An aspartate on a helix of the target, a PASTA domain-containing protein from an unclassified Pseudonocardia, lay at the centre of the site addressed by a 120-residue nanobody. All structures and binding effects described here were computed, and none was measured.

Target sequence: MAEPTPIAAAPVATSWTMPNLVGTGLQDAQDAIQTLTSYGIAITKSHDATGAGRRQILDRDWKVCDQNVSPGATITSGTLIDFGAAKLSESC

Starting nanobody sequence: EVQLAESGGGLVEPGGSLRLSCAASGRNFTLGAAGWGRQAPGKQRELVATITRSGIAFYVDSVKGRFTISRDNAKNTVYLQMNSLKPEDTAVYYCNALYYDSDGTKNFSWGQGTQVTVSS

Co-folded model of the target and the binder:
Amino acid sequence: MAEPTPIAAAPVATSWTMPNLVGTGLQDAQDAIQTLTSYGIAITKSHDATGAGRRQILDRDWKVCDQNVSPGATITSGTLIDFGAAKLSESC
Amino acid sequence: EVQLAESGGGLVEPGGSLRLSCAASGRNFTLGAAGWGRQAPGKQRELVATITRSGIAFYVDSVKGRFTISRDNAKNTVYLQMNSLKPEDTAVYYCNALYYDSDGTKNFSWGQGTQVTVSS
């Protein structure tokens, strides 16, 4: 039998280890999460780490200053990942 | 549409080395983050390594210190240098990547796979 291994048959492959993305570009950070999870985590969130309330409309204009999930922590498809970001020219 | 083509697989003795390549080809695309997964017979496909466009790499614990992922953005190619190979590394190795088309739309693809066999 060519077994179509059901997506739900072994969800162990649906957990991953959170990388340290501080210092990367915001676009790179989202891409890394999407790639390492094979789109198991398709959406990441961001906010203005300076407190100025600016929206991160073009992710490549921003860099990651902090992440709500610590490096080494287990993440799954239900994990909310939120990056604090600043403009490339700014200090975190 | 972007095609991912893996190469460099083969038969190698335990302790040996192999270097896998994954070439992305297509029209009007930008290659983003990329990586390698593997699937052994009777097992689920698992992550091996991921690299950002800027070159920051991540590995699963079972390959840390033995495998190195790298990329050449000018050639749209991603590499996996595999050293100190063990029988447990036997699997089909699949490249994956995010890419952006000319409209900026993000896409995700897997390659066709290349067989790596580590055996005496």

Residues are numbered sequentially along each chain, not by an antibody scheme, and belong to the binder unless marked as the target's. In the starting model, the central aspartate, target D31, formed a salt bridge with K106, accepted a hydrogen bond from Y100 and lay against A33 and L98. Nearby, T52 and S54 met target D28, F58 rested on target P19 and L21, and F108 covered target T35, S38 and Y39. Each mutant was made from the running best, initially this design.

With F58R in place, the target was predicted to be engaged far worse than by the running best. The CDR2 phenyl ring had covered target P19 and L21, whereas the mutant could not be placed reliably. A charged side chain probably suited this nonpolar patch poorly.

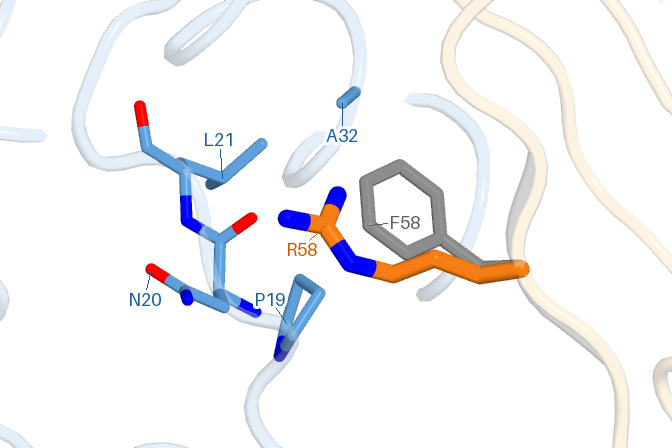
F58R laid onto the earlier pose, with the old side chain in gray, the new one in orange and target P19, N20, L21 and A32 in blue. Dashes in these pictures mark polar contacts in a single prediction; only those that persist from model to model count as bonds in the text.

For predicted binding, T52R was strongly detrimental. The CDR2 threonine had sat against target D28, and no dependable complex emerged with arginine. Although arginine can pair with aspartate, it may have been too long for this space.

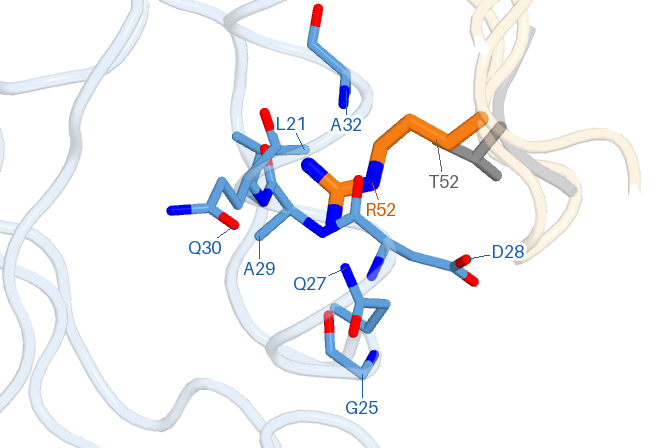
T52R laid onto the earlier pose, near target L21, Q27, D28 and A32.

After A33T, the binder was expected to bind more loosely. The CDR1 alanine had fitted against target D31 and T35, and the mutant's placement was uncertain, suggesting little room for a branched side chain so close to the helix.

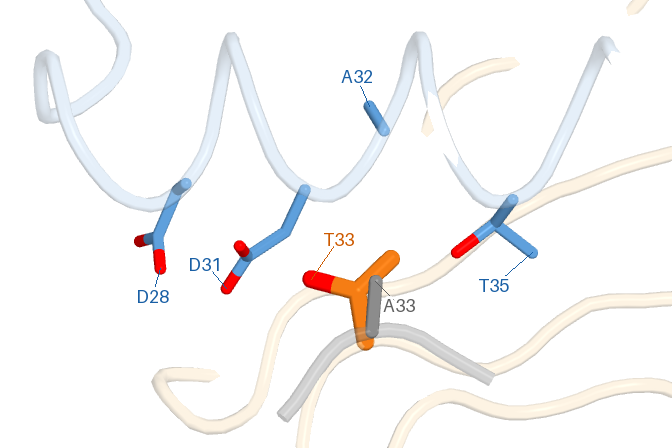
A33T beside target D28, D31, A32 and T35.

The mutant carrying T50I and N96D was computed to bind more weakly than the running best. In CDR2, position 50 exchanged target T35 for target L36, while position 96 in CDR3 still only grazed target T35 and S38. F58 gained target N20, but A33 lost target T35 and F108 lost target Y39. Either the added bulk or a new negative charge near an acidic helix could have been responsible.

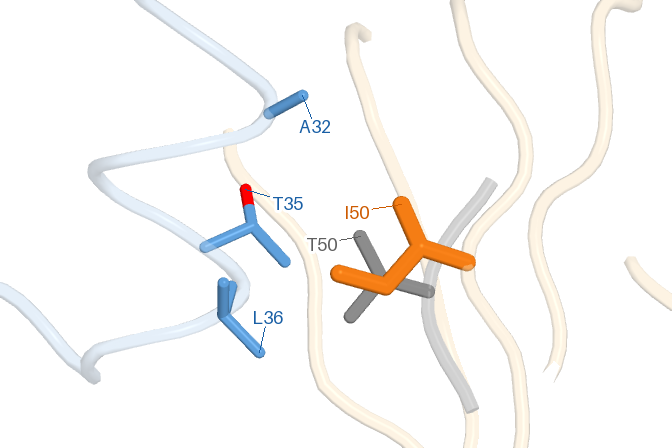
T50I beside target A32, T35 and L36.

With G32H, F58Y and F108W in place, modelled engagement was far worse than for the running best. G32 in CDR1 had made no stable contact, while the two phenylalanines had covered the patches around target P19 and Y39. All three side chains grew and no credible pose remained, but the loss could not be assigned to any one of them.

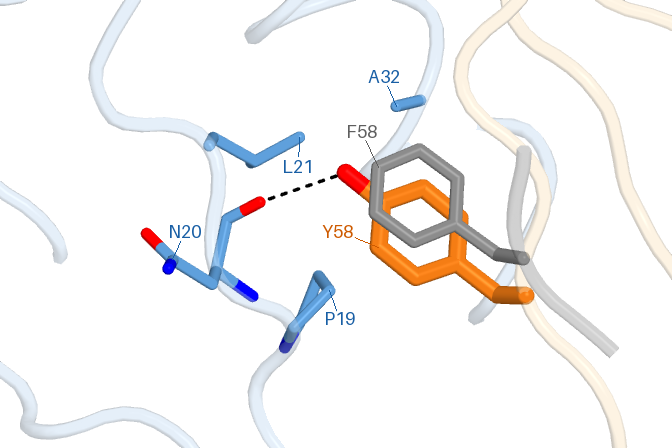
F58Y beside target P19, N20, L21 and A32.

As far as predicted binding went, L98I was beneficial, and this mutant became the running best. The CDR3 leucine had touched target D31 and Y39, whereas isoleucine touched target D31 and Q34. Y100 gained packing against target D31, and A33 lost target T35. Branching nearer the backbone may have settled CDR3 around the aspartate while keeping the position nonpolar.

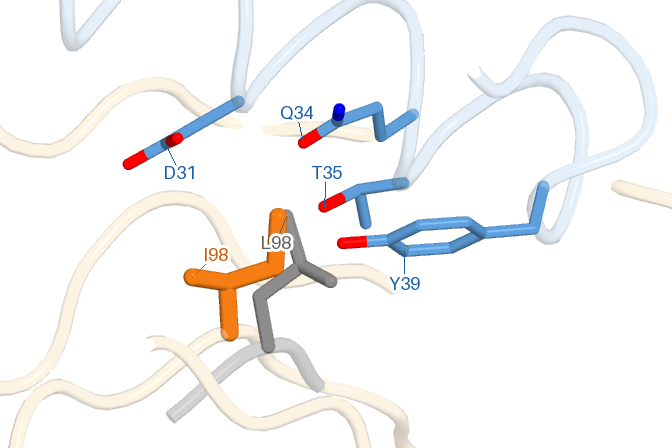
L98I beside target D31, Q34, T35 and Y39.

After G35E and Y100K, the binder was predicted to bind far more loosely. G35 in CDR1 had only brushed target T35, but Y100 in CDR3 had lain against target Q27 and D31 and hydrogen-bonded to the latter. The mutant had no well-defined pose. Losing the phenol ring or crowding a glutamate into the space of a glycine could each account for this.

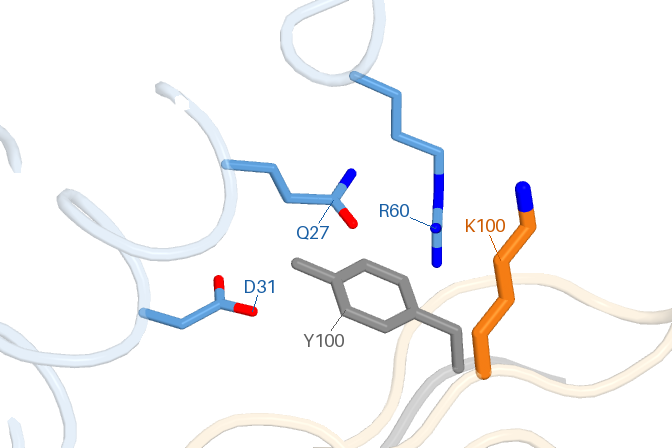
Y100K laid onto the earlier pose, near target Q27, D31 and R60.

R53P and F108Y were evaluated together, and the mutant was computed to bind more weakly than the running best. In CDR2, proline pressed against target D28, which arginine had scarcely reached. In CDR3, tyrosine kept target S38 and Y39 but gave up target T35. T50 also lost its packing with target L36, as did Y100 with target D31, so a stiffer loop or the added hydroxyl may have disturbed the fit along the helix.

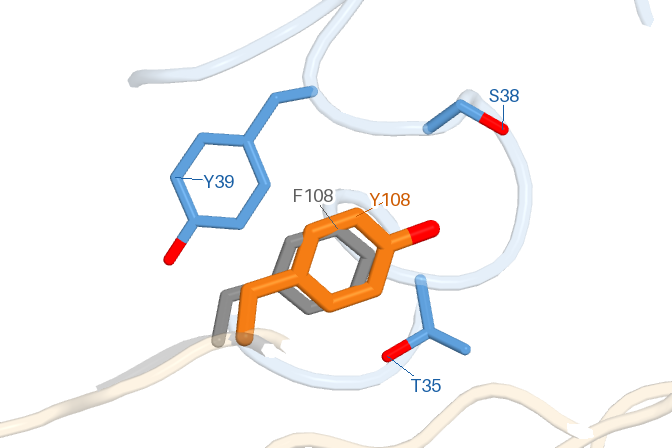
F108Y beside target T35, S38 and Y39.

With G32S and F58I in place, the target was predicted to be engaged better than by the running best, and both substitutions were carried forward. Serine formed a hydrogen bond to target D31, which glycine had only skimmed, and A33 regained target T35. Isoleucine kept target P19 but not target L21. The new hydrogen bond was a plausible source of the gain, although neither substitution was tested alone.

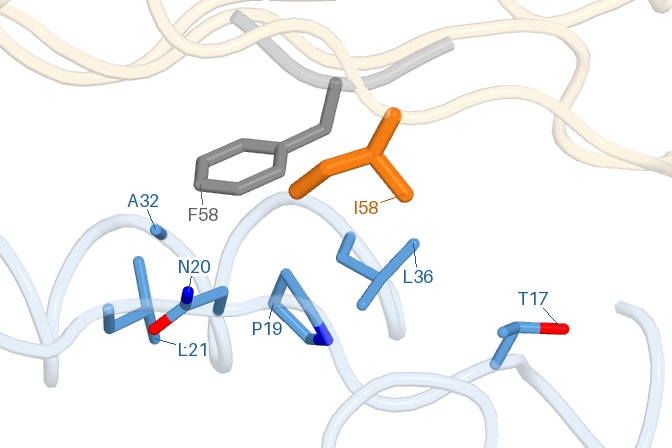
F58I beside target P19, N20, L21 and L36.

For modelled binding, the combination of A33S, I56L and I58F was beneficial and became the running best. S33 stayed against target D31 and turned its contact with target T35 into a hydrogen bond. The restored F58 again covered target P19 and L21, while position 56 in CDR2 remained at the fringe of target N20 and T24. Serine may have supplied a hydroxyl without the bulk of threonine, but its share could not be separated from that of the other substitutions.

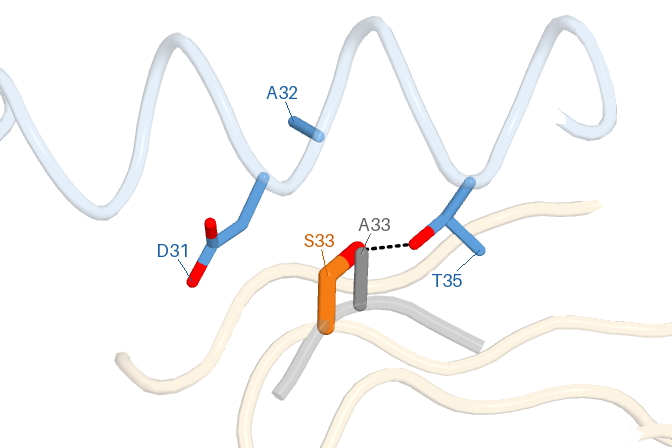
A33S beside target D31, A32 and T35.

After S32N, L56K and F58T, the binder was expected to bind much more loosely. It adopted a different pose, in which position 32 lost its hydrogen bond to target D31 and merely skirted target Q27, Q30, I57 and D59. K56 formed a salt bridge with target D28, but T58 made no lasting contact. The new ion pair apparently did not compensate for the lost hydrogen bond and aromatic packing.

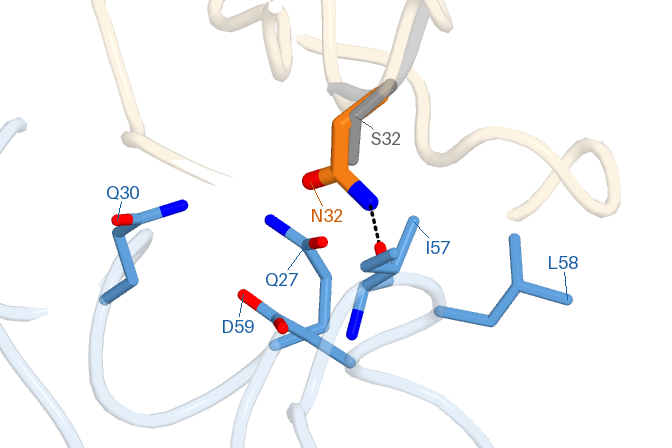
S32N with the old binder laid onto the new pose, near target Q27, Q30, I57 and D59.

The mutant with S54P and G104R was computed to bind about as strongly as the running best, which was retained. S54 in CDR2 no longer had a stable partner by this stage, and proline there leaned on target D28. Position 104 in CDR3 made no consistent contact with either side chain. Y100 gained a hydrogen bond to target Q27, but the added contacts brought no evident benefit.

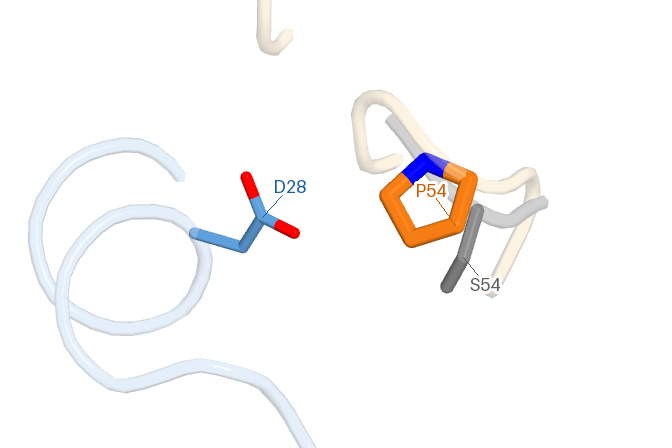
S54P beside target D28.

With S32N alone in place, the target was predicted to be engaged far worse than by the running best. Asparagine preserved the hydrogen bond to target D31. Y100 lost its packing against target Q27, while N96 gained a hydrogen bond to the backbone of target T35 and W110 reached target S38. These contacts did not explain so large a loss, though the longer side chain may have shifted the binder along the helix.

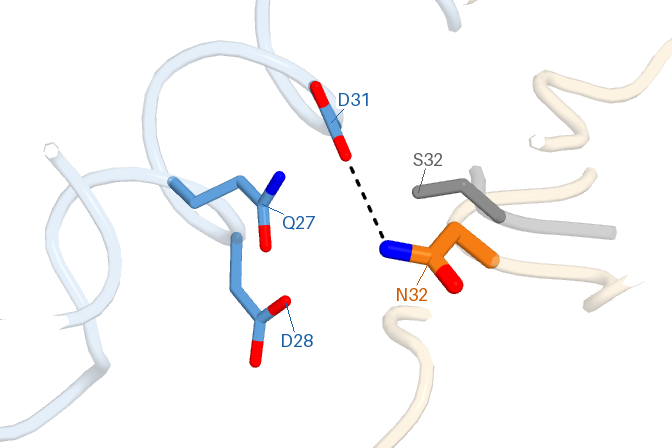
S32N beside target Q27, D28 and D31.

As far as predicted binding went, R53Y, I98N and F108T together were strongly detrimental. In the running best, R53 now formed a salt bridge with target D28, I98 lay against target D31 and Y39, and F108 covered target S38 and Y39. No reliable complex was obtained for the mutant, plausibly because it removed both the charge pair and the nonpolar cover of target Y39.

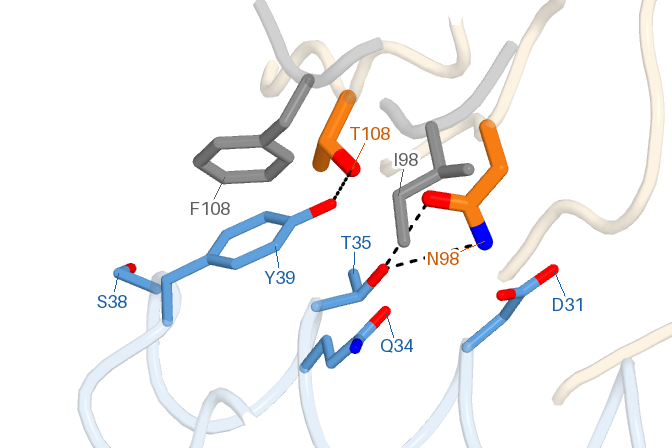
I98N and F108T beside target D31, Q34, T35, S38 and Y39.

After R53T, N96Y and I98Y, the binder was expected to bind far more loosely. Threonine could not replace the salt bridge to target D28, and large rings took the places of I98, against target D31 and Y39, and N96, at the edge of target T35 and S38. The pose was unresolved, leaving both lost charge and crowding as possible causes.

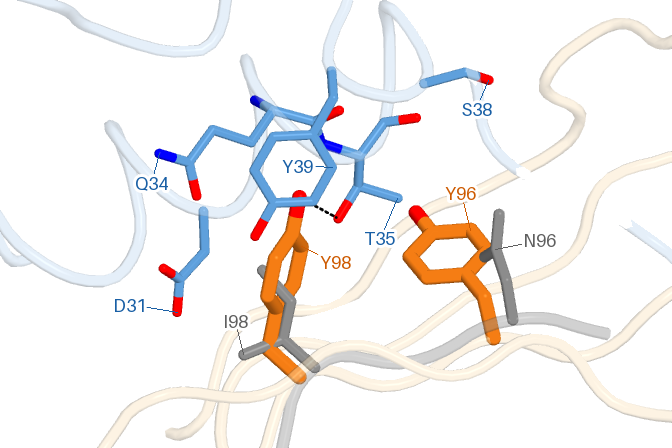
I98Y and N96Y beside target D31, Q34, T35, S38 and Y39.

When Y99W was evaluated, the mutant was computed to bind about as strongly as the running best and was not kept. Neither aromatic residue held a contact with the target, suggesting that this CDR3 position faced away. Elsewhere, Q44 reached target P11 and R45 formed a backbone-to-backbone hydrogen bond with target A13, without apparent advantage.

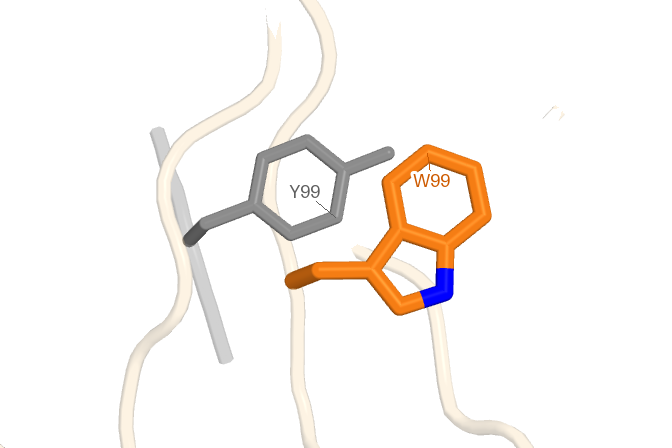
Y99W, with no target residue close enough to be drawn.

With S54P alone in place, the target was predicted to be engaged about as well as by the running best, which stayed unchanged. Proline again touched target D28 where serine had lacked a stable contact, so this loop position appeared to tolerate the ring without profiting from it.

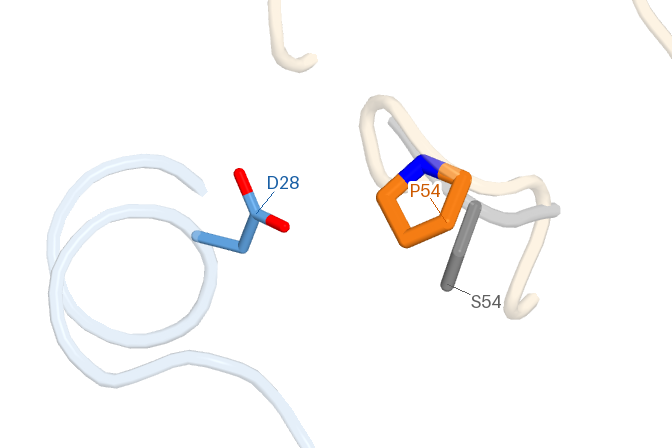
S54P next to target D28.

For modelled binding, T50V with I98R was strongly detrimental. T50 had rested on target T35 and L36, and I98 on target D31 and Y39, but the mutant could not be positioned with confidence. Arginine may have fitted poorly despite the neighbouring aspartate, although the loss of the threonine hydroxyl could also have contributed.

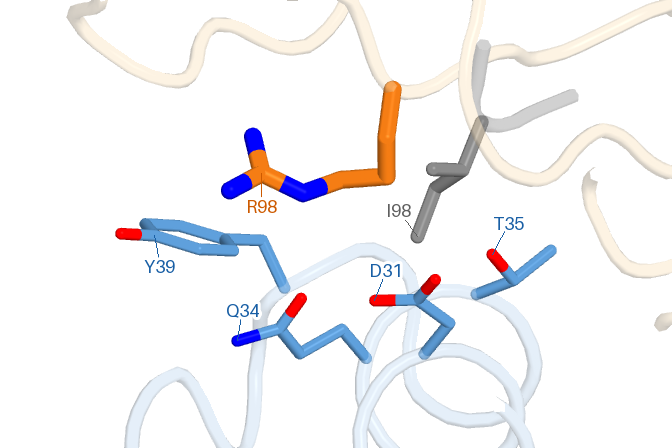
I98R beside target D31, Q34, T35 and Y39.

The best design overall was the mutant produced by A33S, I56L and I58F, which differed from the start by G32S, A33S, I56L and L98I. It was predicted to bind far better than the starting nanobody, and its interface was modelled with confidence.

Final nanobody sequence: EVQLAESGGGLVEPGGSLRLSCAASGRNFTLSSAGWGRQAPGKQRELVATITRSGLAFYVDSVKGRFTISRDNAKNTVYLQMNSLKPEDTAVYYCNAIYYDSDGTKNFSWGQGTQVTVSS

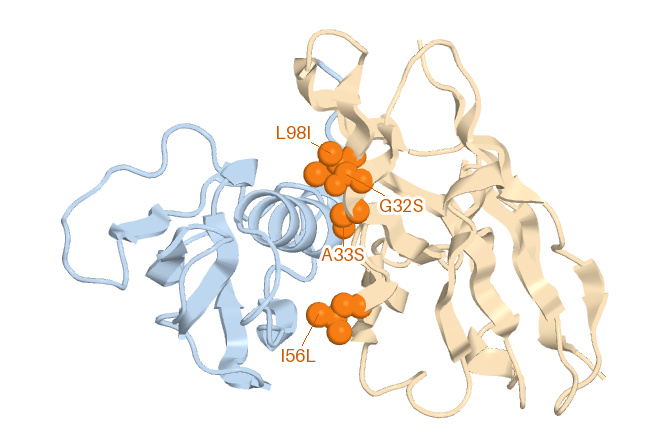
The whole final complex, with the target in pale blue, the binder in pale orange and the side chains that differ from the start as orange spheres.

Taken together, the predictions favoured a binder that surrounded target D31, with hydrogen bonds from S32 and Y100, a salt bridge from K106, and close packing from S33 and I98. Small side chains suited positions 32 and 33, where serines bonded to target D31 and T35, whereas asparagine at 32 and threonine at 33 were each unfavourable alone. Isoleucine was preferred to leucine at 98. Around this centre, the favoured design placed F58 on target P19 and L21, F108 on target S38 and Y39, L47 and T50 on target L36, and R53 opposite target D28. Position 58 appeared to need a nonpolar side chain, since both phenylalanine and isoleucine occurred in improved mutants.

The predictions disfavoured arginine at 52 or 58, so the acidic helix did not reward positive charge indiscriminately. Mutants with polar, charged or aromatic residues at 98, or with T50, R53, Y100 or F108 replaced, also fared worse, although these substitutions were only tested in combination. Those tried at 54, 99 and 104 made little difference to predicted binding, even when they added contacts.